Side-chain replacements in a minibinder for a Dyadobacter KOW domain-containing protein

The starting design is an 83-residue helical minibinder that lays its second and third helices against a KOW domain-containing protein from Dyadobacter. Every structure and binding outcome here is computed, and none has been measured.

Target sequence: MPQPELTGLQKRASRYIDKAISYKVRPGEVIEGYFSGFDEKNNERAVIQMSNAADTTTLPLMTVVNYFEGVDDEEVEGNP

Starting binder sequence: HRLRRIKRAIRRLARAGLKIVETSKKIPPRPKRVFKRIARKVIRRPNTKSRFGRANIRFVLNFVANNKQASPAHRRLARRLLQ

A model of the two together, with the target as the first chain:
């Protein structure tokens, strides 16, 4: 069985499964959906179930982990 | 007062999306369950201040904006709020 266990990064990421993401790839391009699981063909990528196209896409798994573990920008928006 | 009006609109659209999901025969069970959970969070308390709260709102608004089961008025409002 070629992939019976999750990698360390996948285990770390598991707590964020089924949470919504709005990730800006570049100006004018945003991926919006929820983190749905791991790419079966590449264990370094996360599957995003998209909300606006009813399709899936992938992002680097570390990108998704950094998104959820990164600083919430709420403090910035609180300034006038 | 403008923010309160925007949050009320968001809740209305989230309720519309939730109804569409609950009655849909085309959405598989897991995406349906995830949508319901996110929509209920938005209905209870739309959080416009945090990245995560905004992601929940945008998920629901995008679903409504792109869903033919939503009324044209709801689709237009969702698209406007996404801008």
């Amino acid at each position: 069985m070629p992939q019976p266990e999750l990698t360390g990064l996948q285990k770390r990421a598991s707590r964020y499964i089924d949470k919504a993401i709005s990730y800006k790839v570049r100006p004018g391009e945003v991926i919006e959906g929820y983190f749905s699981g791991f790419d079966e063909k590449n264990n370094e990528r996360a599957v995003i179930q998209m909300s606006n196209a009813a399709d899936t896409t992938t992002l680097p798994l570390m990108t998704v982990v950094n998104y959820f573990e990164g600083v919430d920008d709420e403090e910035v928006e609180g300034n006038p | 007062h403008r923010l309160r009006r925007i949050k009320r609109a968001i809740r209305r659209l989230a309720r519309a999306g939730l109804k569409i999901v609950e009655t849909s025969k085309k959405i598989p069970p897991r995406p349906k369950r995830v949508f319901k959970r996110i929509a209920r969070k938005v209905i209870r308390r739309p959080n416009t201040k945090s990245r995560f709260g905004r992601a929940n709102i945008r998920f629901v608004l995008n679903f409504v904006a792109n869903n033919k089961q939503a009324s044209p008025a709801h689709r237009r409002l969702a698209r406007r709020l996404l801008q």

From the binder's second helix, Arg30 forms a salt bridge with the target's Asp18, and Val34 rests on Asp18 and Tyr34. From the third, Arg51 and Phe52 meet the target helix at Tyr67, while Ala55, Arg58, Phe59 and Asn62 lie across the target's strands.

Each variant is built on the baseline, the best design so far, and compared with it. Replacements always refer to binder positions.

Will the target be bound less tightly after P31H?

Result: No, it is predicted to be bound more tightly. Pro31, in the binder's second helix, only grazes the target's Tyr34. Histidine reaches a target loop, lying against Ser51 and Ala53 and hydrogen bonding to the Ser51 backbone. The binder's Pro28 and Phe63 also gain contact with this loop. A larger ring probably fills space that proline left empty. P31H joins the baseline.

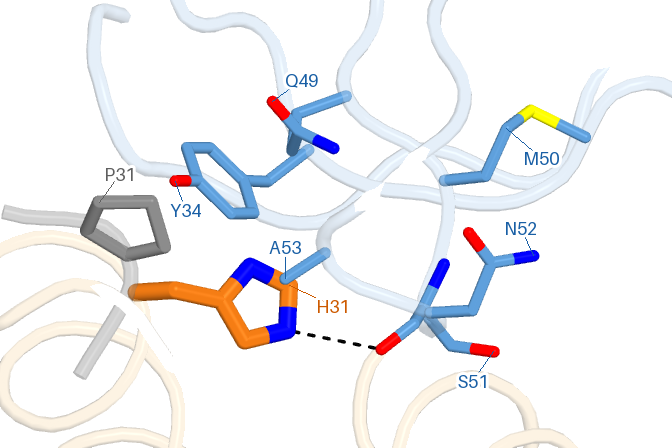
P31H near the target's Tyr34, Ser51 and Ala53, with the old side chain gray, the new one orange and target residues blue. Dashes in these pictures mark polar contacts in a single prediction; only those that persist from model to model count as bonds in the text.

What is the expected binding outcome of E22R+H31F?

Result: Probably improved binding. Position 22, in the first helix, makes no lasting target contact with either side chain. Phe31 gives up histidine's hydrogen bond but spreads over the target's Tyr34 and Gln49 as well as Ser51 and Ala53. The binder's Ile27 takes over from Pro28 against Ala53, while Phe63 leaves Ser51 and Arg51 loses its bond to the target's Gly70. Broader nonpolar coverage is a plausible cause, although the pairing prevents crediting either replacement alone. Both are carried forward.

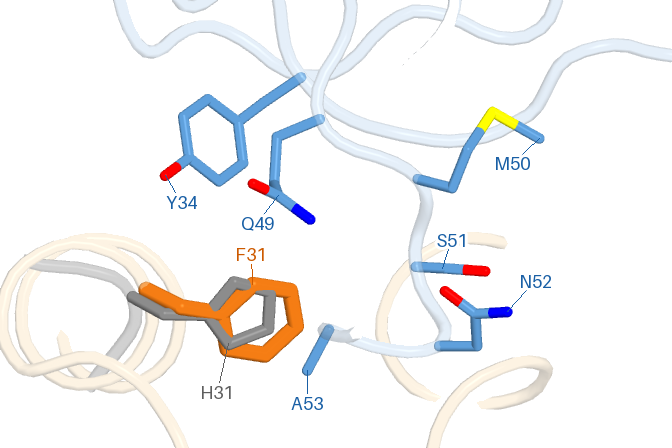
H31F beside the target's Tyr34, Gln49, Ser51 and Ala53.

Does F31M strengthen how the binder holds onto the target?

Result: No, predicted binding gets weaker. Methionine touches the same target residues as phenylalanine, though the binder's Ile27 slips off Ala53 and Arg51 regains its bond to Gly70. A flexible chain may fit this patch less snugly than a flat, rigid ring. Phe31 stays.

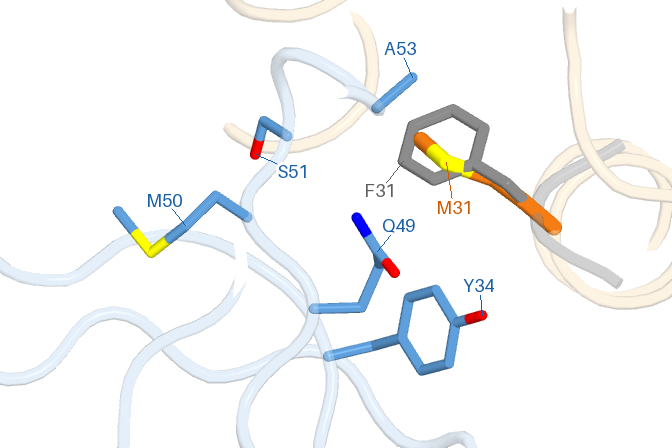
F31M among the target's Tyr34, Gln49, Ser51 and Ala53.

Is the target held less tightly after F63R?

Result: Yes, less tightly in the model. Phe63, in the third helix, only brushes the target's Ser51. Arginine hydrogen bonds to the backbone of the target's Asn52, and the binder's Arg51 adds bonds to Gly70 and Asp72. However, Ile27 leaves Ala53, and the binder's Arg37 comes near the target's similarly charged Lys19. Those costs may outweigh the new bonds, and the baseline keeps Phe63.

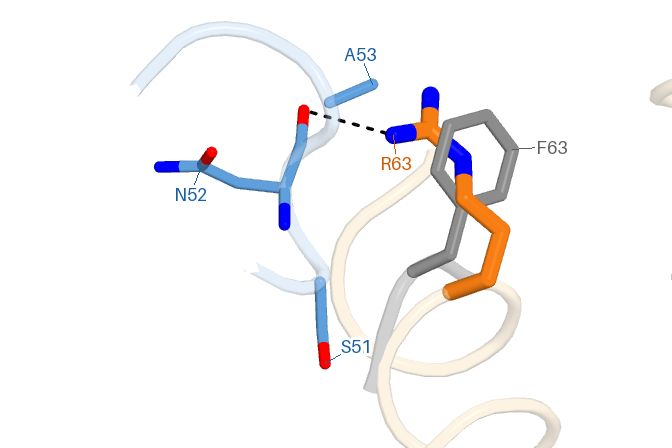
F63R next to the target's Ser51, Asn52 and Ala53.

What binding outcome is expected from R22K+K32R?

Result: Probably unchanged binding. These positions, in the first and second helices, have no steady target contact before or after, and both stay positive. Ile27 loses its contact with the target's Ala53 at no apparent cost, so that contact alone seems a poor explanation for other outcomes. Neither replacement is kept.

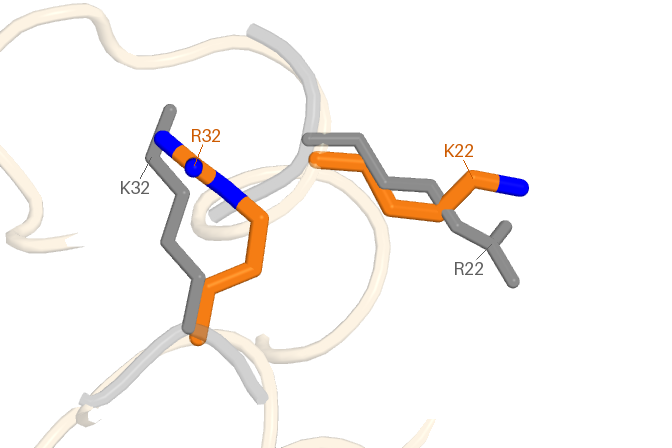
R22K+K32R, with no target residue near enough to draw.

Does V34R+R51V strengthen the binder's hold?

Result: No, predicted binding gets much weaker. Arg34 still lies on the target's Asp18 and Tyr34 and adds a hydrogen bond to the Asp18 backbone. At position 51, the baseline's arginine hydrogen bonds to the target's Tyr67 backbone and forms a salt bridge with Asp72. Valine can do neither, and simply rests against Tyr67 and Val76. Crowding at 34, the missing polar links at 51, or both could be responsible. The variant is dropped.

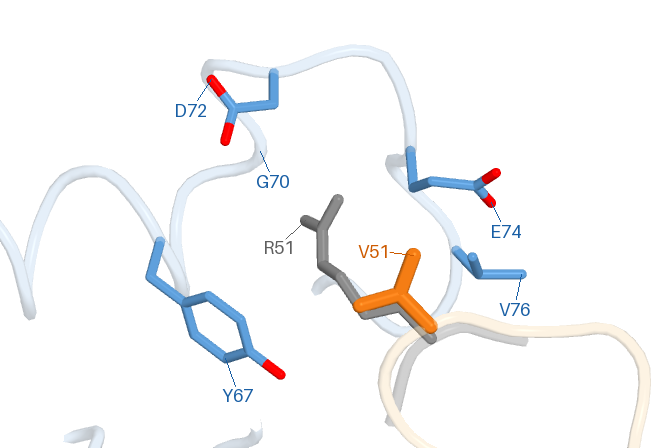
R51V near the target's Tyr67, Asp72 and Val76.

Will the target be bound less tightly after V34L?

Result: Yes, far less tightly, according to the prediction. Leucine contacts the target's Asp18 and Tyr34 just as valine does, and the binder's Lys41 is no longer close to the like charge of Lys19, so the contacts do not explain the loss. Since both variants with a longer side chain here fare badly, space under the second helix may be tight. Val34 is retained.

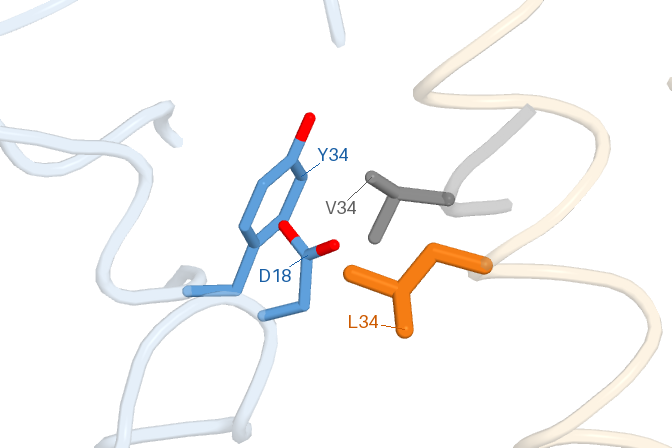
V34L against the target's Asp18 and Tyr34.

What is the expected effect of R37M on binding?

Result: Probably little change. Arg37, in the second helix, hydrogen bonds to the target's Asp18 backbone in the starting design but only skims that residue in the baseline. Methionine does the same, suggesting that the charge contributes little. The baseline stands.

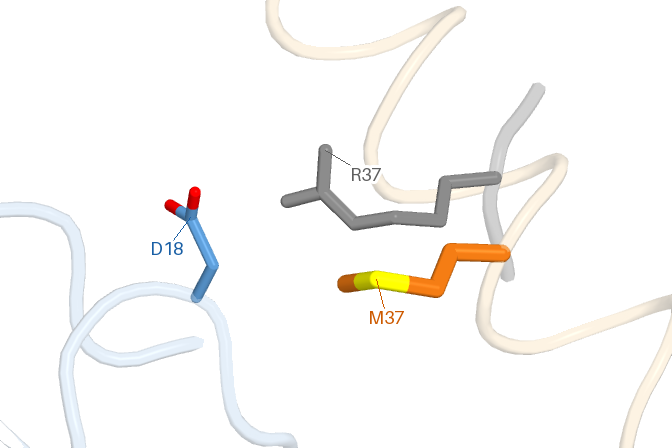
R37M beside the target's Asp18.

Does A55D tighten the binder's grip?

Result: No, modelled binding stays roughly where it was. Aspartate keeps alanine's place in the third helix against the target's Ala20 and Ile21, and adds a hydrogen bond to Tyr67. Meanwhile the binder's Phe52 comes off Tyr67, Arg58 stops packing against the target's Glu32, and Asn62 trades its hydrogen bond to Glu32 for simple contact. Gains and losses may cancel. Ala55 stays.

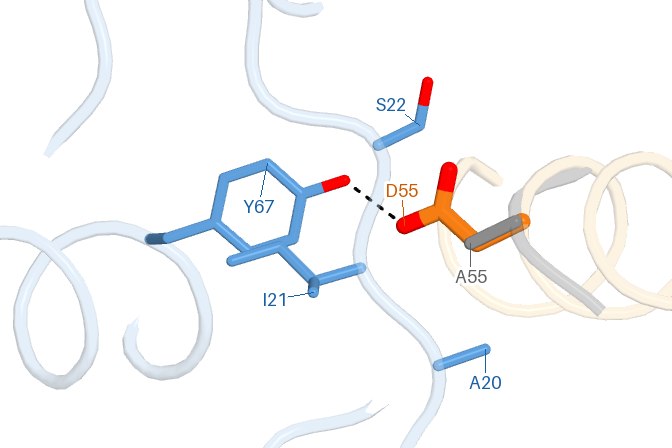
A55D near the target's Ala20, Ile21 and Tyr67.

Is the target bound less tightly after I27V+F52H?

Result: No, about equally tightly in the model. Valine, in a binder loop, reaches the target's Ala53 as isoleucine does. Histidine abandons phenylalanine's contacts with the target's Tyr67 and Phe68 and leans on Lys19. That aromatic cluster may matter less than its appearance suggests. Neither replacement is adopted.

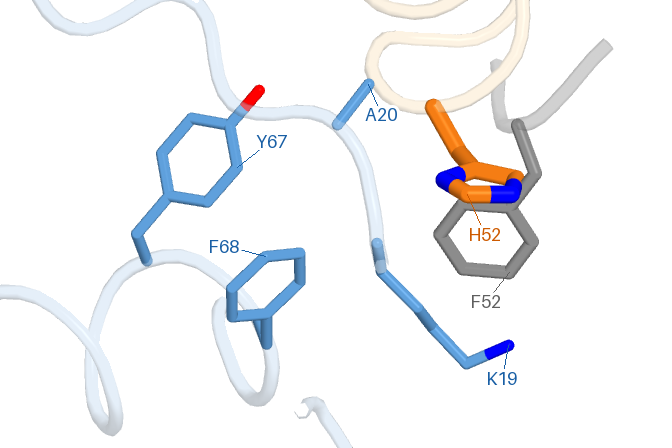
F52H with the target's Lys19, Tyr67 and Phe68.

What is the expected binding outcome of F52K?

Result: Probably unchanged binding. Lysine also leaves the target's Tyr67 and Phe68, making only glancing contact with Asp72, while the binder's Arg51 picks up a bond to the Gly70 backbone. This single replacement supports the inference that position 52 can do without a ring. The baseline keeps Phe52.

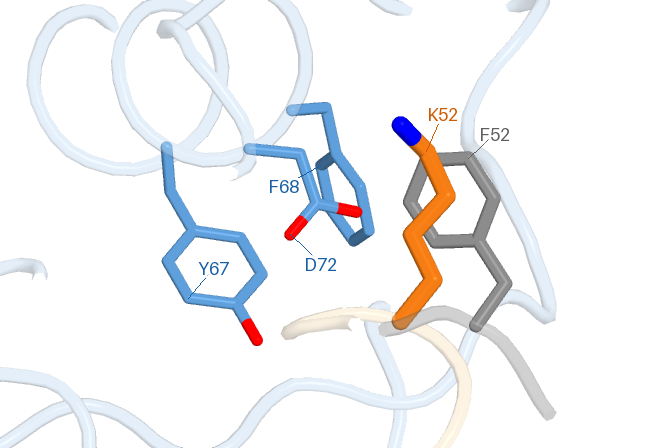
F52K near the target's Tyr67, Phe68 and Asp72.

Does R44K strengthen the hold on the target?

Result: No, computed binding stays about level. Neither side chain at this second-helix position makes steady contact with the target, and the charge is preserved, so the interface has little reason to respond. Arg44 remains.

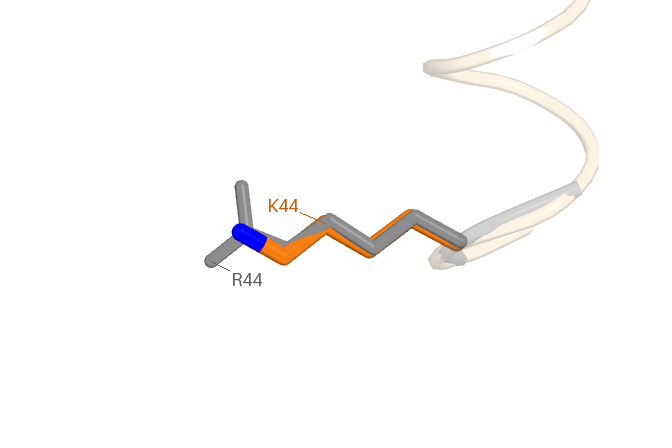
R44K, with no target residue within drawing distance.

Will R37K leave the target less tightly bound?

Result: No, it is predicted to be bound about as tightly. Arginine's faint contact with the target's Asp18 disappears with the shorter lysine. As with methionine, there seems to be little to lose here. The replacement is not kept.

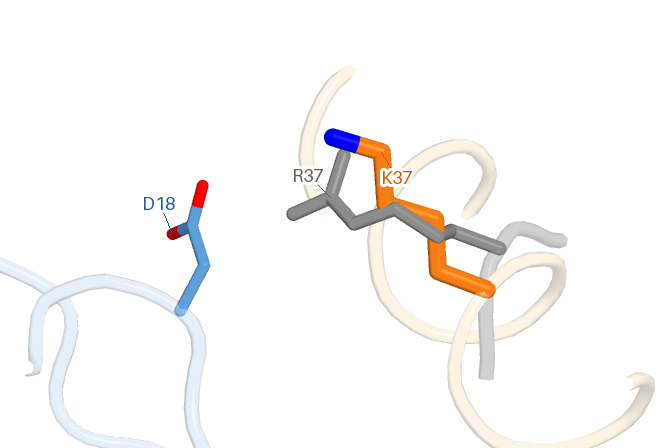
R37K near the target's Asp18.

What should be expected of binding after F59V?

Result: Probably much the same binding. Phe59, in the third helix, covers the target's Gly33, Tyr34 and Ser51, whereas valine reaches only Gly33. The binder's Ile38 now settles against the target's Ala20, which may offset the lost coverage. Phe59 stays in the baseline.

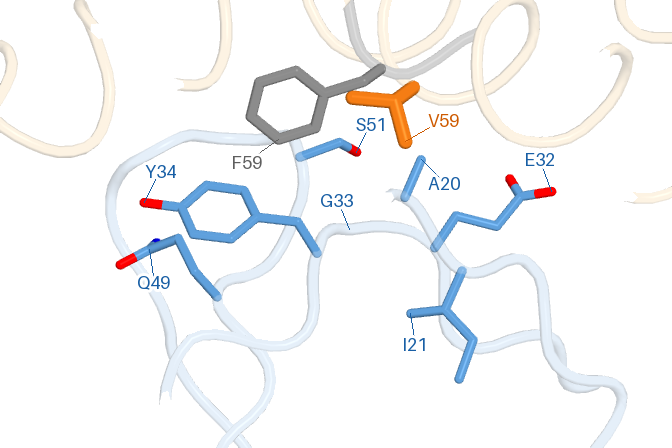
F59V facing the target's Ala20, Gly33, Tyr34 and Ser51.

Does F31K strengthen how the binder holds on?

Result: No, predicted binding gets far weaker. Lysine retains the contact with the target's Gln49 but loses Tyr34, Ser51 and Ala53, and the binder's Ile27 also leaves Ala53. New contacts from Arg51 to the target's Gly70 and Asp72, and from Asn66 to its Asn52, do not compensate. A slender, charged chain is probably a poor cover for this uncharged patch. The variant is discarded.

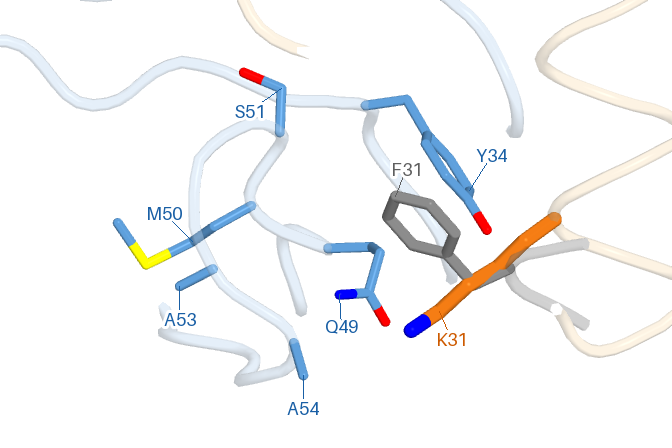
F31K by the target's Tyr34, Gln49, Ser51 and Ala53.

Will the target be held less tightly after F31I?

Result: Yes, less tightly by prediction. Isoleucine touches the target's Gln49 and Ala53 but misses Tyr34 and Ser51. The binder's Arg30 stops resting on Ser36, while Arg51 gains the Gly70 bond. Taken with methionine, this suggests that nonpolar character is not enough and that the ring's breadth matters. Phe31 is kept.

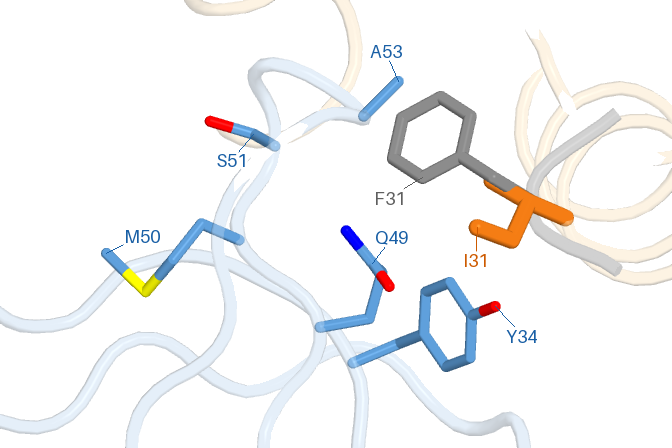
F31I alongside the target's Tyr34, Gln49, Ser51 and Ala53.

What is the expected binding outcome of R30K+F59W?

Result: Probably diminished binding. Lys30 preserves arginine's salt bridge to the target's Asp18 and its hydrogen bond to the Ser36 backbone, but no longer packs against Ser36. Trp59 covers the same residues as phenylalanine. The binder's Phe31 loses Tyr34, and Ile27 loses Ala53. The bulkier tryptophan may nudge Phe31 aside, though the effects of the two replacements cannot be separated. Both are set aside.

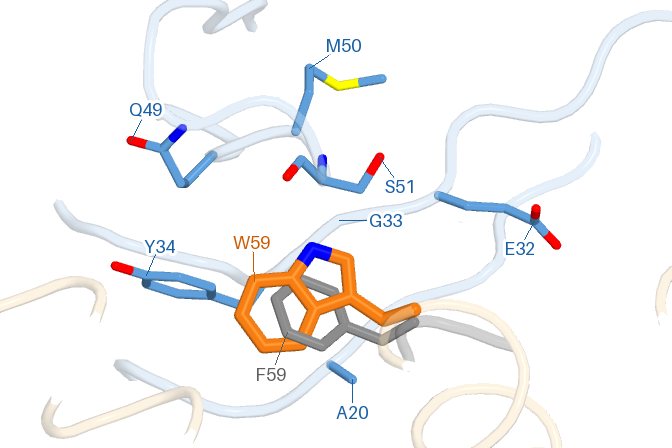
F59W over the target's Gly33, Tyr34 and Ser51.

Does L77E give the binder a stronger hold?

Result: No, predicted binding stays roughly as it was. Position 77, in the fourth helix, has no lasting target contact as leucine or glutamate, so the added charge presumably has nothing to act on at the interface. Leu77 stays.

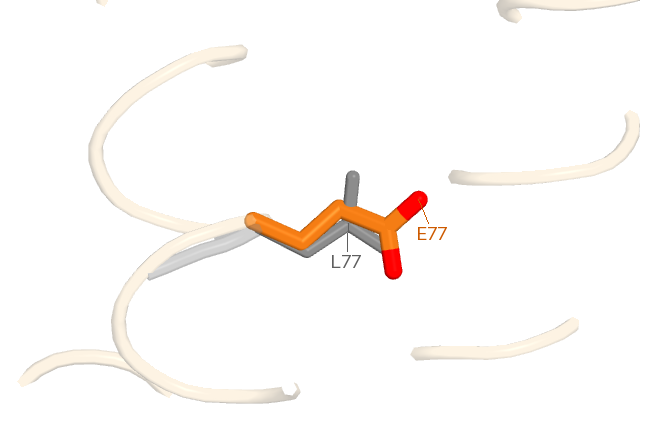
L77E, with no target residue close enough to show.

The best design overall is the E22R+H31F variant, which differs from the start by E22R+P31F. It is predicted to bind far better than the starting design, and its interface is modelled with confidence.

Final binder sequence: HRLRRIKRAIRRLARAGLKIVRTSKKIPPRFKRVFKRIARKVIRRPNTKSRFGRANIRFVLNFVANNKQASPAHRRLARRLLQ

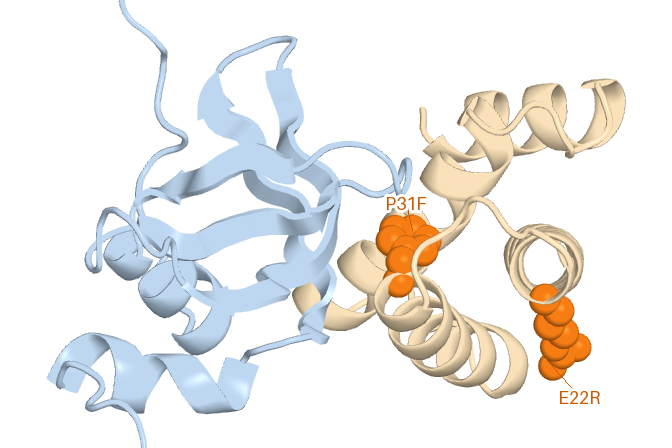
The whole final complex, with the target pale blue, the binder pale orange and the side chains that differ from the start as orange spheres.

The predictions favor a broad aromatic side chain at binder position 31, covering the target's Tyr34, Gln49, Ser51 and Ala53. Phenylalanine does better there than methionine or isoleucine, and far better than lysine. They also favor compact valine at position 34, against Asp18 and Tyr34, where even leucine is very costly.

Around these, the favored design uses arginines at 30, 51 and 58 to pair with the target's Asp18, Asp72 and Glu32. The evidence for them is less direct, since 30 and 51 are changed only alongside other positions and 58 is untested. Binder positions 37, 52, 55 and 59 each accept a different side chain without predicted gain, as do the outlying 44 and 77.

The things to avoid, on these predictions, are losing the ring at 31, lengthening the side chain at 34, placing arginine at 63, and combining lysine at 30 with tryptophan at 59. On this target, close fit around Tyr34 appears to count for more than extra hydrogen bonds.